We started from a 67-residue minibinder designed against the putative regulatory protein MalR from Fusobacterium mortiferum. It sat on the target mainly through its third and fourth helices and the loop between them. Every structure, and the effect of every sequence change, was inferred by computer prediction rather than measured.

The target sequence: MIDLERKNKYKCSIEYTLSFMGGKWKPIILWHLGTEGIHRYGELKRKLDGITHKMLAQQLKELADDNLIIRKEYPQVPPKVEYSITEKGMGLMEILNLMHKWGQEN

The starting design: MKEVKDMTREEKLAYLAYRLGPEFMKANMDKIDKMDDEALSYNLELALHMNAEDIQEALEEWFKEHQ

Structure prediction before any mutation:
Amino acid sequence: MIDLERKNKYKCSIEYTLSFMGGKWKPIILWHLGTEGIHRYGELKRKLDGITHKMLAQQLKELADDNLIIRKEYPQVPPKVEYSITEKGMGLMEILNLMHKWGQEN
Amino acid sequence: MKEVKDMTREEKLAYLAYRLGPEFMKANMDKIDKMDDEALSYNLELALHMNAEDIQEALEEWFKEHQ
Repeated sequence: MIDLERKNKYKCSIEYTLSFMGGKWKPIILWHLGTEGIHRYGELKRKLDGITHKMLAQQLKELADDNLIIRKEYPQVPPKVEYSITEKGMGLMEILNLMHKWGQEN
Repeated sequence: MKEVKDMTREEKLAYLAYRLGPEFMKANMDKIDKMDDEALSYNLELALHMNAEDIQEALEEWFKEHQ
């Protein structure tokens, strides 16, 4: 299902795509969740060298708001929070795999 | 859950205790009590994304930066 109002804000479809997964951190977060599965916050932070708590929390909120990842909280004491990629987020993995391949070859 | 901006200070402290566990709260209550409402809200908003060990790390960083 395509949000035509959001899509029509951009002349370039690549710019539209970047509005979901652009920047330094969102592609990397999606890559780890897509290739390695469910993560807790700390597991992601340790894989994202140099990211601050403020930045990671913001990135996760934005990805969840765009329905690319799911935040799941388990009501135990203390609570457990997990992040996983959605079907929509998995749709970006072909792009991320090509980015990965380019990075390996150049 | 009630949005952080709509919580009283007592509600914010209780929720933070719930997410962190009582031992960290007890050991650091003097520092936490010094946080104004804006600082407490900021840290609680971050905590919503985290597990207890992450919240402890984030608060310890915050304490160092604001001592």

On the binder's third helix, His49 lay against the target's Tyr41, Ala57 and Lys61 and hydrogen-bonded to Tyr83. In the binder's loop, Met50 rested on target Tyr41 and His53, while Asn51 hydrogen-bonded to target Arg40 and the backbone of Val81. From the first helix, binder Tyr18 and Arg19 both touched target Pro79.

## Trial 1: positions 19 and 49

We began with two binder substitutions, Arg19 to Asn and His49 to Ile. Predicted binding strength was far lower than for the parent sequence, meaning the best design so far, which therefore stayed in place. The variant could not be placed reliably on the target. Asn cannot keep Arg19's salt bridge to target Glu73, and Ile has no side-chain hydrogen bond to offer target Tyr83, so either change might have been responsible.

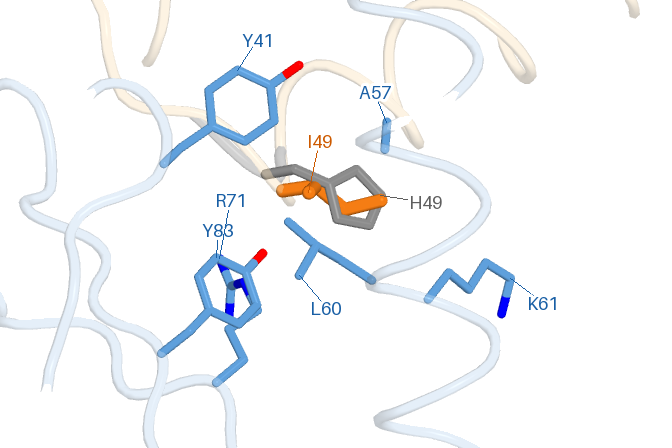
His49 to Ile, with the old side chain gray, the new one orange, and target residues including Tyr41, Lys61 and Tyr83 blue. The close-ups each come from a single predicted structure, whose polar contacts are dashed; only those that persist from model to model count as bonds in the text.

## Trial 2: position 49

In the His49 to Tyr variant, the modelled bond with the target was stronger, and this became the parent sequence. The new ring still lay against target Ala57 and Lys61, left Tyr41, and reached Arg71 and Tyr83. Its backbone hydrogen bond to Tyr83 survived, though the side-chain one did not. The broader ring may simply have fitted this surface better than histidine.

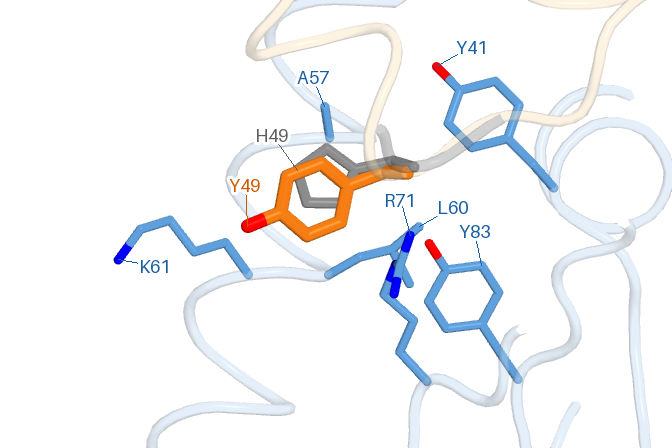
His49 to Tyr beside target Ala57, Lys61, Arg71 and Tyr83.

## Trial 3: positions 50 and 58

Met50 to Leu with Ala58 to Tyr was, by prediction, probably a neutral change, and was not kept. Leu50 held on to target Tyr41 but lost His53, which Tyr58 touched as alanine had. Binder Asn51 also let go of target Arg40, while new contacts formed elsewhere, so gains and losses may have cancelled.

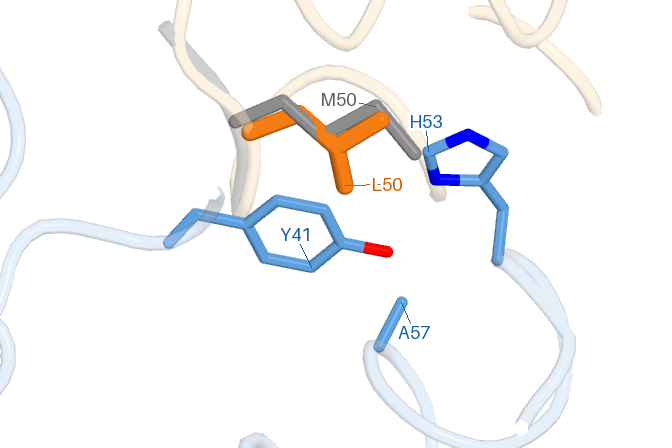
Met50 to Leu with target Tyr41, His53 and Ala57.

## Trial 4: positions 18 and 51

The binder bearing Tyr18 to Ser and Asn51 to Leu badly underperformed the parent sequence in the predictions. No dependable bound arrangement emerged. Serine removed the ring that had leaned on target Pro79, and leucine removed the amide that had bonded to target Arg40 and Val81. We could not separate their effects.

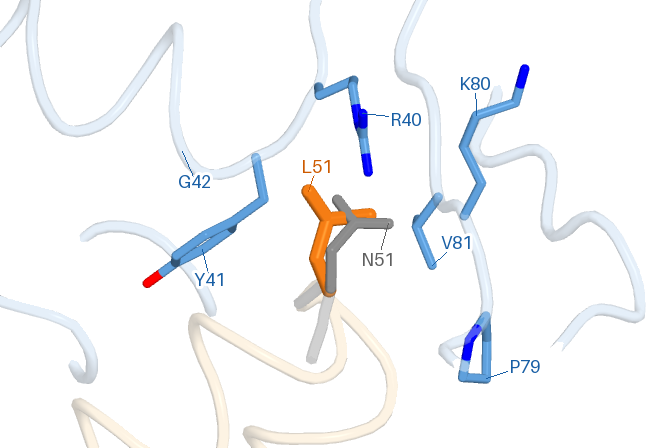
Asn51 to Leu near target Arg40, Pro79 and Val81.

## Trial 5: position 61

Glu61 to Asp was predicted to leave binding about unchanged, and the parent sequence stood. Both acids, on the fourth helix, only grazed target His53, so shortening the side chain presumably put little at stake.

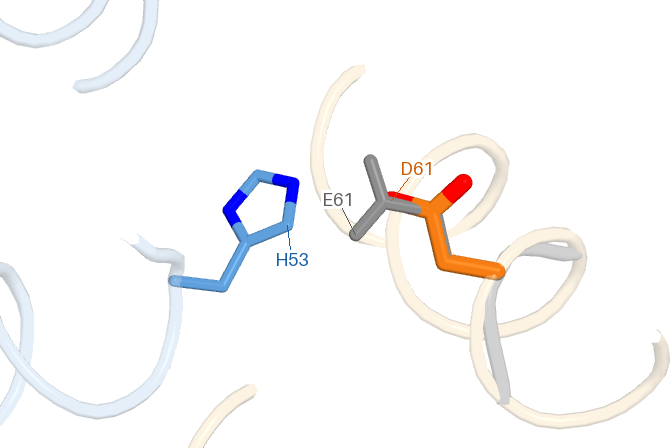
Glu61 to Asp and target His53.

## Trial 6: positions 15 and 29

Tyr15 to Glu with Met29 to Gln appeared to boost predicted binding, and both were carried forward. Tyr15, on the first helix, had brushed target Glu73, whereas Glu15 made no lasting contact. Position 29, on the second helix, made none before or after. Binder Arg19 settled against target Pro79, but the contacts did not really explain the gain or say which substitution produced it.

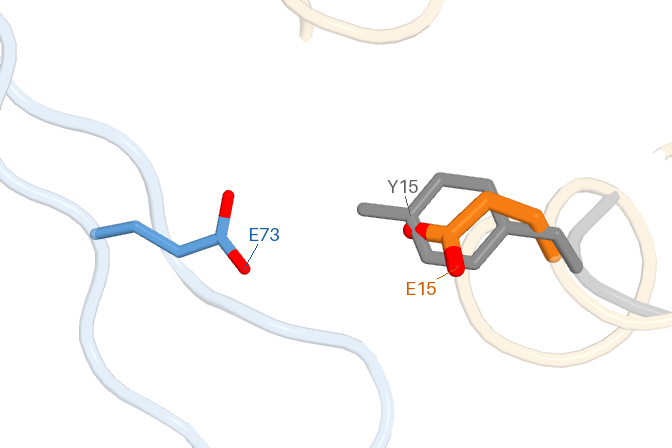
Tyr15 to Glu, shown with target Glu73.

## Trial 7: position 57

For Glu57 to Asp, computed binding strength seemed level with the parent sequence, which was retained. On the fourth helix, Glu57 had hydrogen-bonded to target His53, and the shorter Asp scarcely reached it. That bond looked dispensable, although a new contact between binder Leu46 and target Ala57 may have compensated.

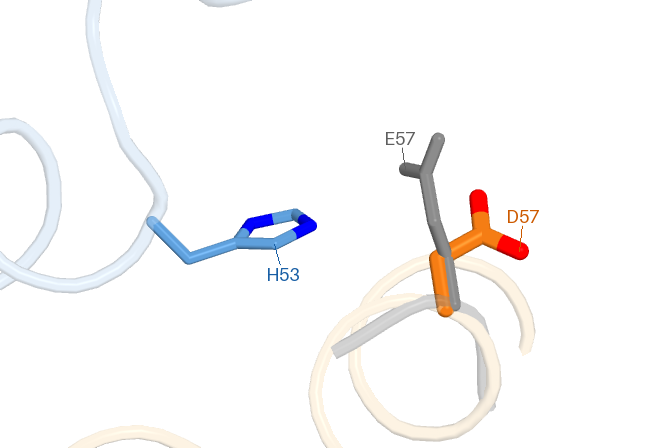
Glu57 to Asp next to target His53.

## Trial 8: position 49

In the Tyr49 to Glu variant, the predicted bond with the target was about as strong as before, so Tyr stayed. Glu gave up the ring's packing on target Arg71 and Tyr83, kept Ala57 and Lys61, and added a side-chain hydrogen bond to Tyr83. A polar contact could apparently stand in for aromatic surface here.

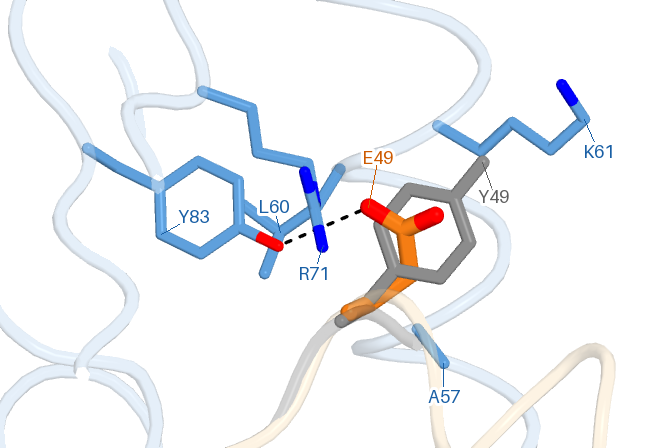
Tyr49 to Glu among target Ala57, Lys61, Arg71 and Tyr83.

## Trial 9: positions 31 and 61

Lys31 to Tyr with Glu61 to Asp came out of the calculation as probably neutral, and neither was adopted. Position 31, on the second helix, had no stable contact with the target in either form, and Asp61 again just skimmed target His53.

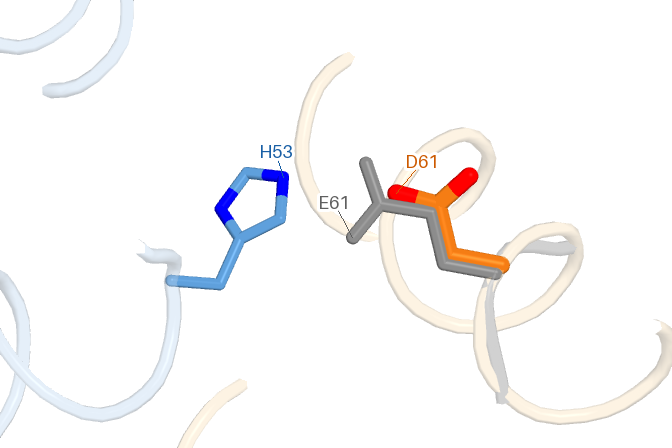
Glu61 to Asp, drawn with target His53.

## Trial 10: position 51

The binder bearing Asn51 to Ile fell far short of the parent sequence in predicted binding. Isoleucine lay against target Arg40, Lys80 and Val81, but the hydrogen bonds to Arg40 and the Val81 backbone were gone, as was the one from binder Glu57 to target His53. Covering polar groups without giving them a partner is usually costly, and that was plausibly the problem.

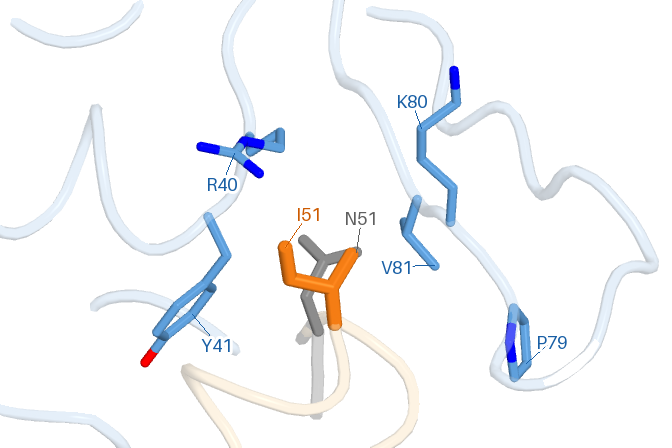
Asn51 to Ile with target Arg40, Lys80 and Val81.

## Trial 11: position 50

Met50 to Phe appeared to compromise modelled binding severely, and was dropped. The ring touched the same target residues as methionine, Tyr41 and His53. Next door, however, binder Tyr49 lost its packing on target Arg71 and Tyr83, and binder Glu57 lost its bond to His53. A rigid ring may have shifted its neighbours where a flexible chain had adapted.

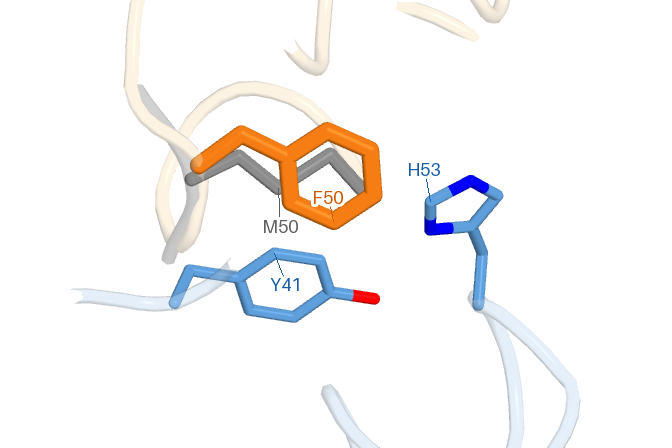
Met50 to Phe beside target Tyr41 and His53.

## Trial 12: position 42

With Tyr42 to Asn, expected binding strength seemed on a par with the parent sequence, which stayed. This third-helix tyrosine had only glanced off target Lys54, and asparagine made no persistent contact, suggesting that the ring had contributed little.

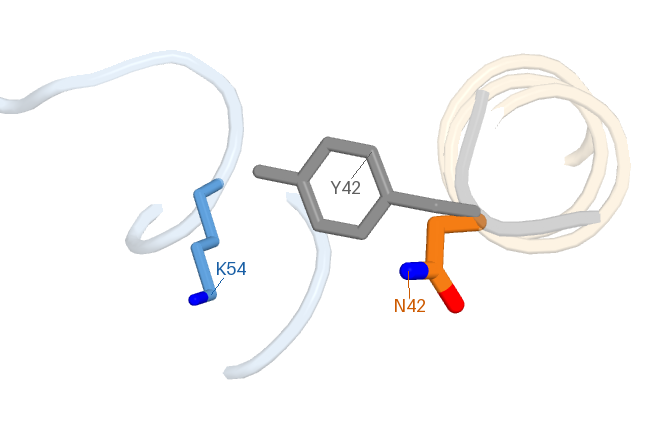
Tyr42 to Asn and target Lys54.

## Trial 13: position 51

In the Asn51 to Arg variant, the computed bond with the target was far weaker, and Asn remained. No trustworthy placement was found, so we had no new contacts to inspect. A long, positive side chain would probably have been both crowded and repelled beside target Arg40.

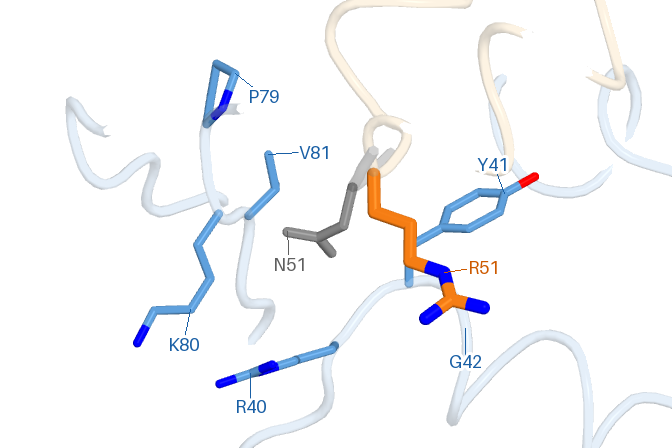
Asn51 to Arg near target Arg40, Lys80 and Val81.

## Trial 14: position 49

Tyr49 to Gln was probably neutral for predicted binding, and was not taken up. Glutamine packed only against target Ala57, but hydrogen-bonded to Tyr83 through both backbone and side chain. It made much the same trade as glutamate, which suggested that a negative charge was not required.

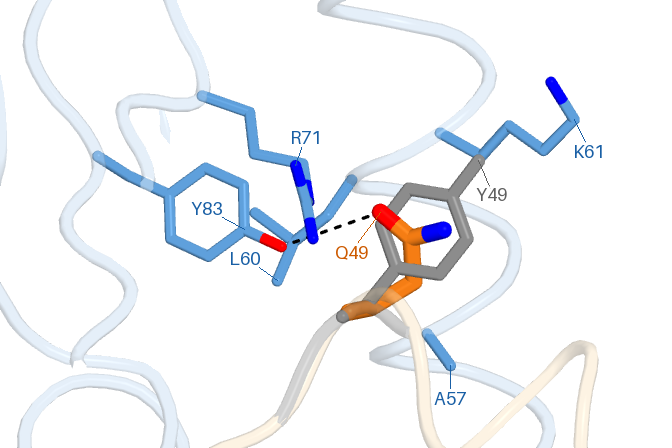
Tyr49 to Gln with target Ala57, Lys61 and Tyr83.

## Trial 15: position 51

The binder bearing Asn51 to Asp slightly outperformed the parent sequence in the predictions, and replaced it. Aspartate kept the hydrogen bond to the backbone of target Val81 and turned the one with Arg40 into a salt bridge. Nearly the same shape, now with a complementary charge, was the likely source of the small gain.

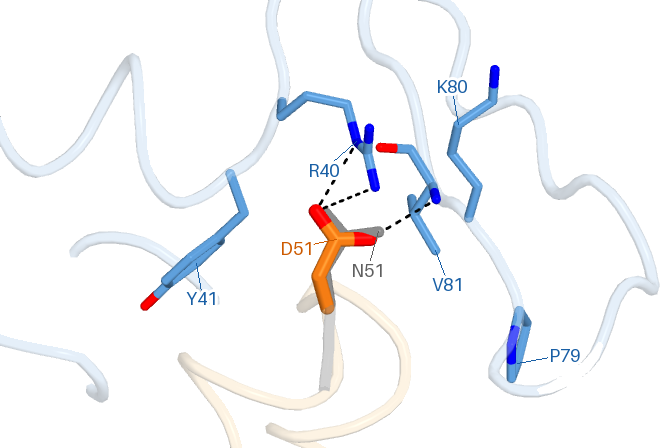
Asn51 to Asp beside target Arg40, Tyr41 and Val81.

## Trial 16: positions 48 and 49

Leu48 to Glu with Tyr49 to Phe appeared neutral in the modelling, and neither was kept. Position 48 bonded to target Arg71 through its backbone, which glutamate did too. Phe49 matched tyrosine's contacts with target Ala57, Leu60, Lys61, Arg71 and Tyr83, so the hydroxyl seemed to matter little.

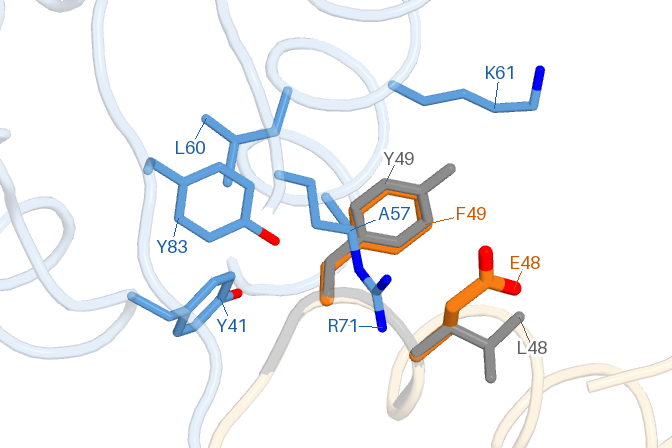
Leu48 to Glu and Tyr49 to Phe among target Leu60, Lys61, Arg71 and Tyr83.

## Trial 17: positions 50 and 51

For Met50 to Tyr with Asp51 to Asn, predicted binding strength was far below that of the parent sequence, and both were discarded. Tyr50 kept target Tyr41 and His53, adding Ala57 and a hydrogen bond to the His53 backbone, while Asn51 gave up the salt bridge to target Arg40. Asn and Asp had differed only slightly before, so suspicion fell on the ring, though this pair could not establish that.

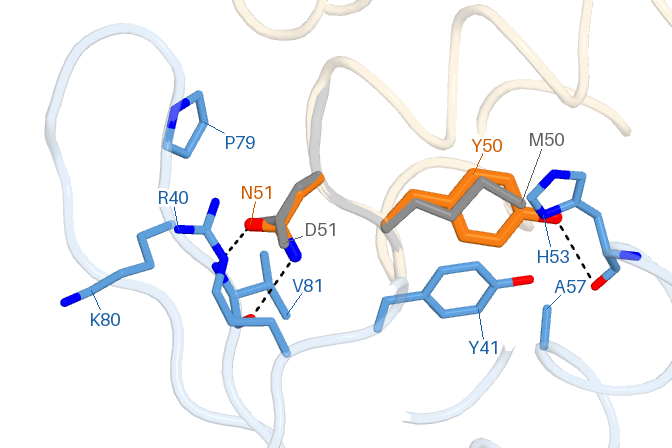
Met50 to Tyr and Asp51 to Asn with target Arg40, Tyr41, His53 and Val81.

## Trial 18: position 49

With Tyr49 to Glu, now alongside Asp51, the modelled bond was about as strong as in the parent sequence, which again stood. Packing on target Leu60, Arg71 and Tyr83 gave way to a side-chain hydrogen bond to Tyr83. The exchange seemed to hold even with another acid nearby.

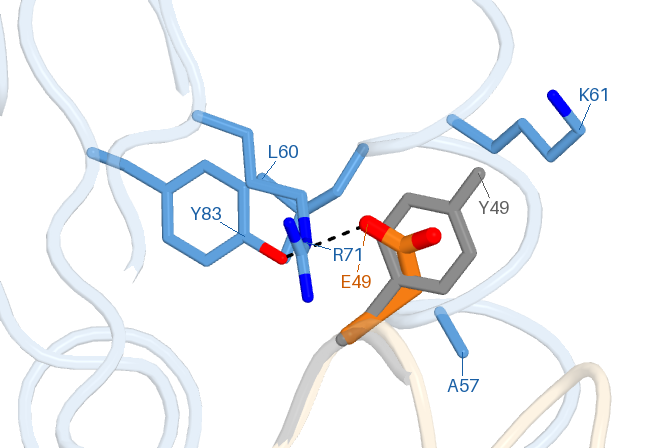
Tyr49 to Glu beside target Leu60, Lys61, Arg71 and Tyr83.

## Trial 19: position 50

Met50 to Tyr alone was predicted to give a far worse binder, and was rejected. The ring still met target Tyr41 and His53, but binder Leu46 lost target Ala57, binder Tyr49 lost target Leu60, and binder Glu57 lost its hydrogen bond to His53. Tyrosine was thus enough to do the damage, perhaps by unsettling its neighbours as phenylalanine seemed to.

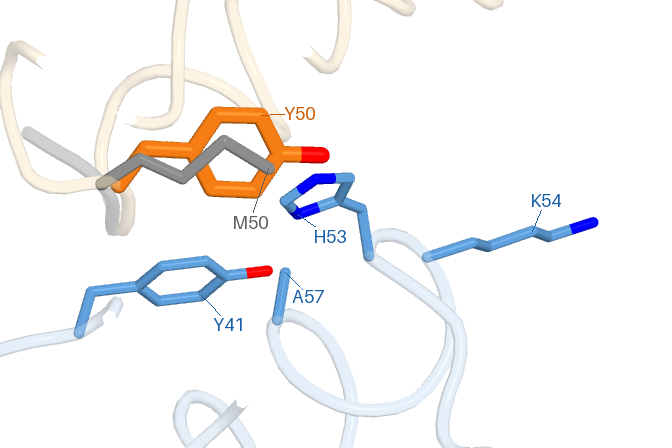
Met50 to Tyr near target Tyr41, His53, Lys54 and Ala57.

## Where we arrived

The best design came from trial 15 and carried Tyr15 to Glu, Met29 to Gln, His49 to Tyr and Asn51 to Asp. It was predicted to bind far better than the start, with a confidently modelled interface.

The final sequence: MKEVKDMTREEKLAELAYRLGPEFMKANQDKIDKMDDEALSYNLELALYMDAEDIQEALEEWFKEHQ

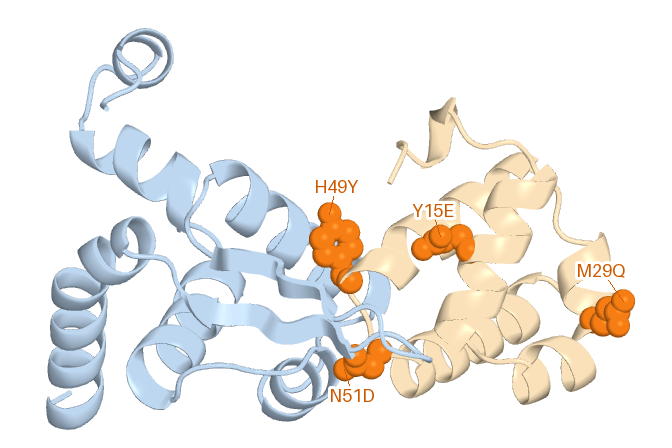
The whole final complex, with the target pale blue, the binder pale orange, and side chains that differ from the start as orange spheres.

So what did this target want? The predictions put the heart of the interface at binder positions 49 to 51. At 51 they favored a short polar side chain that could engage both target Arg40 and the Val81 backbone, with Asp slightly ahead of Asn. At 50 they favored flexible methionine against target Tyr41 and His53, with leucine tolerated in a paired substitution. Position 49 was more forgiving: Tyr beat His, but Glu, Gln and, in a pair, Phe did about as well as Tyr, all keeping the backbone hydrogen bond to target Tyr83.

Around that core, binder Tyr18 and Arg19 lay on target Pro79, with Arg19 also bridging to Glu73, though neither was tested alone. Glu15 and Gln29 were favored as a pair for unclear reasons, while changes at 31, 42, 57 and 61 made little difference. What the predictions most clearly warned against was an aromatic ring at 50, and a hydrophobic or long, positive side chain at 51.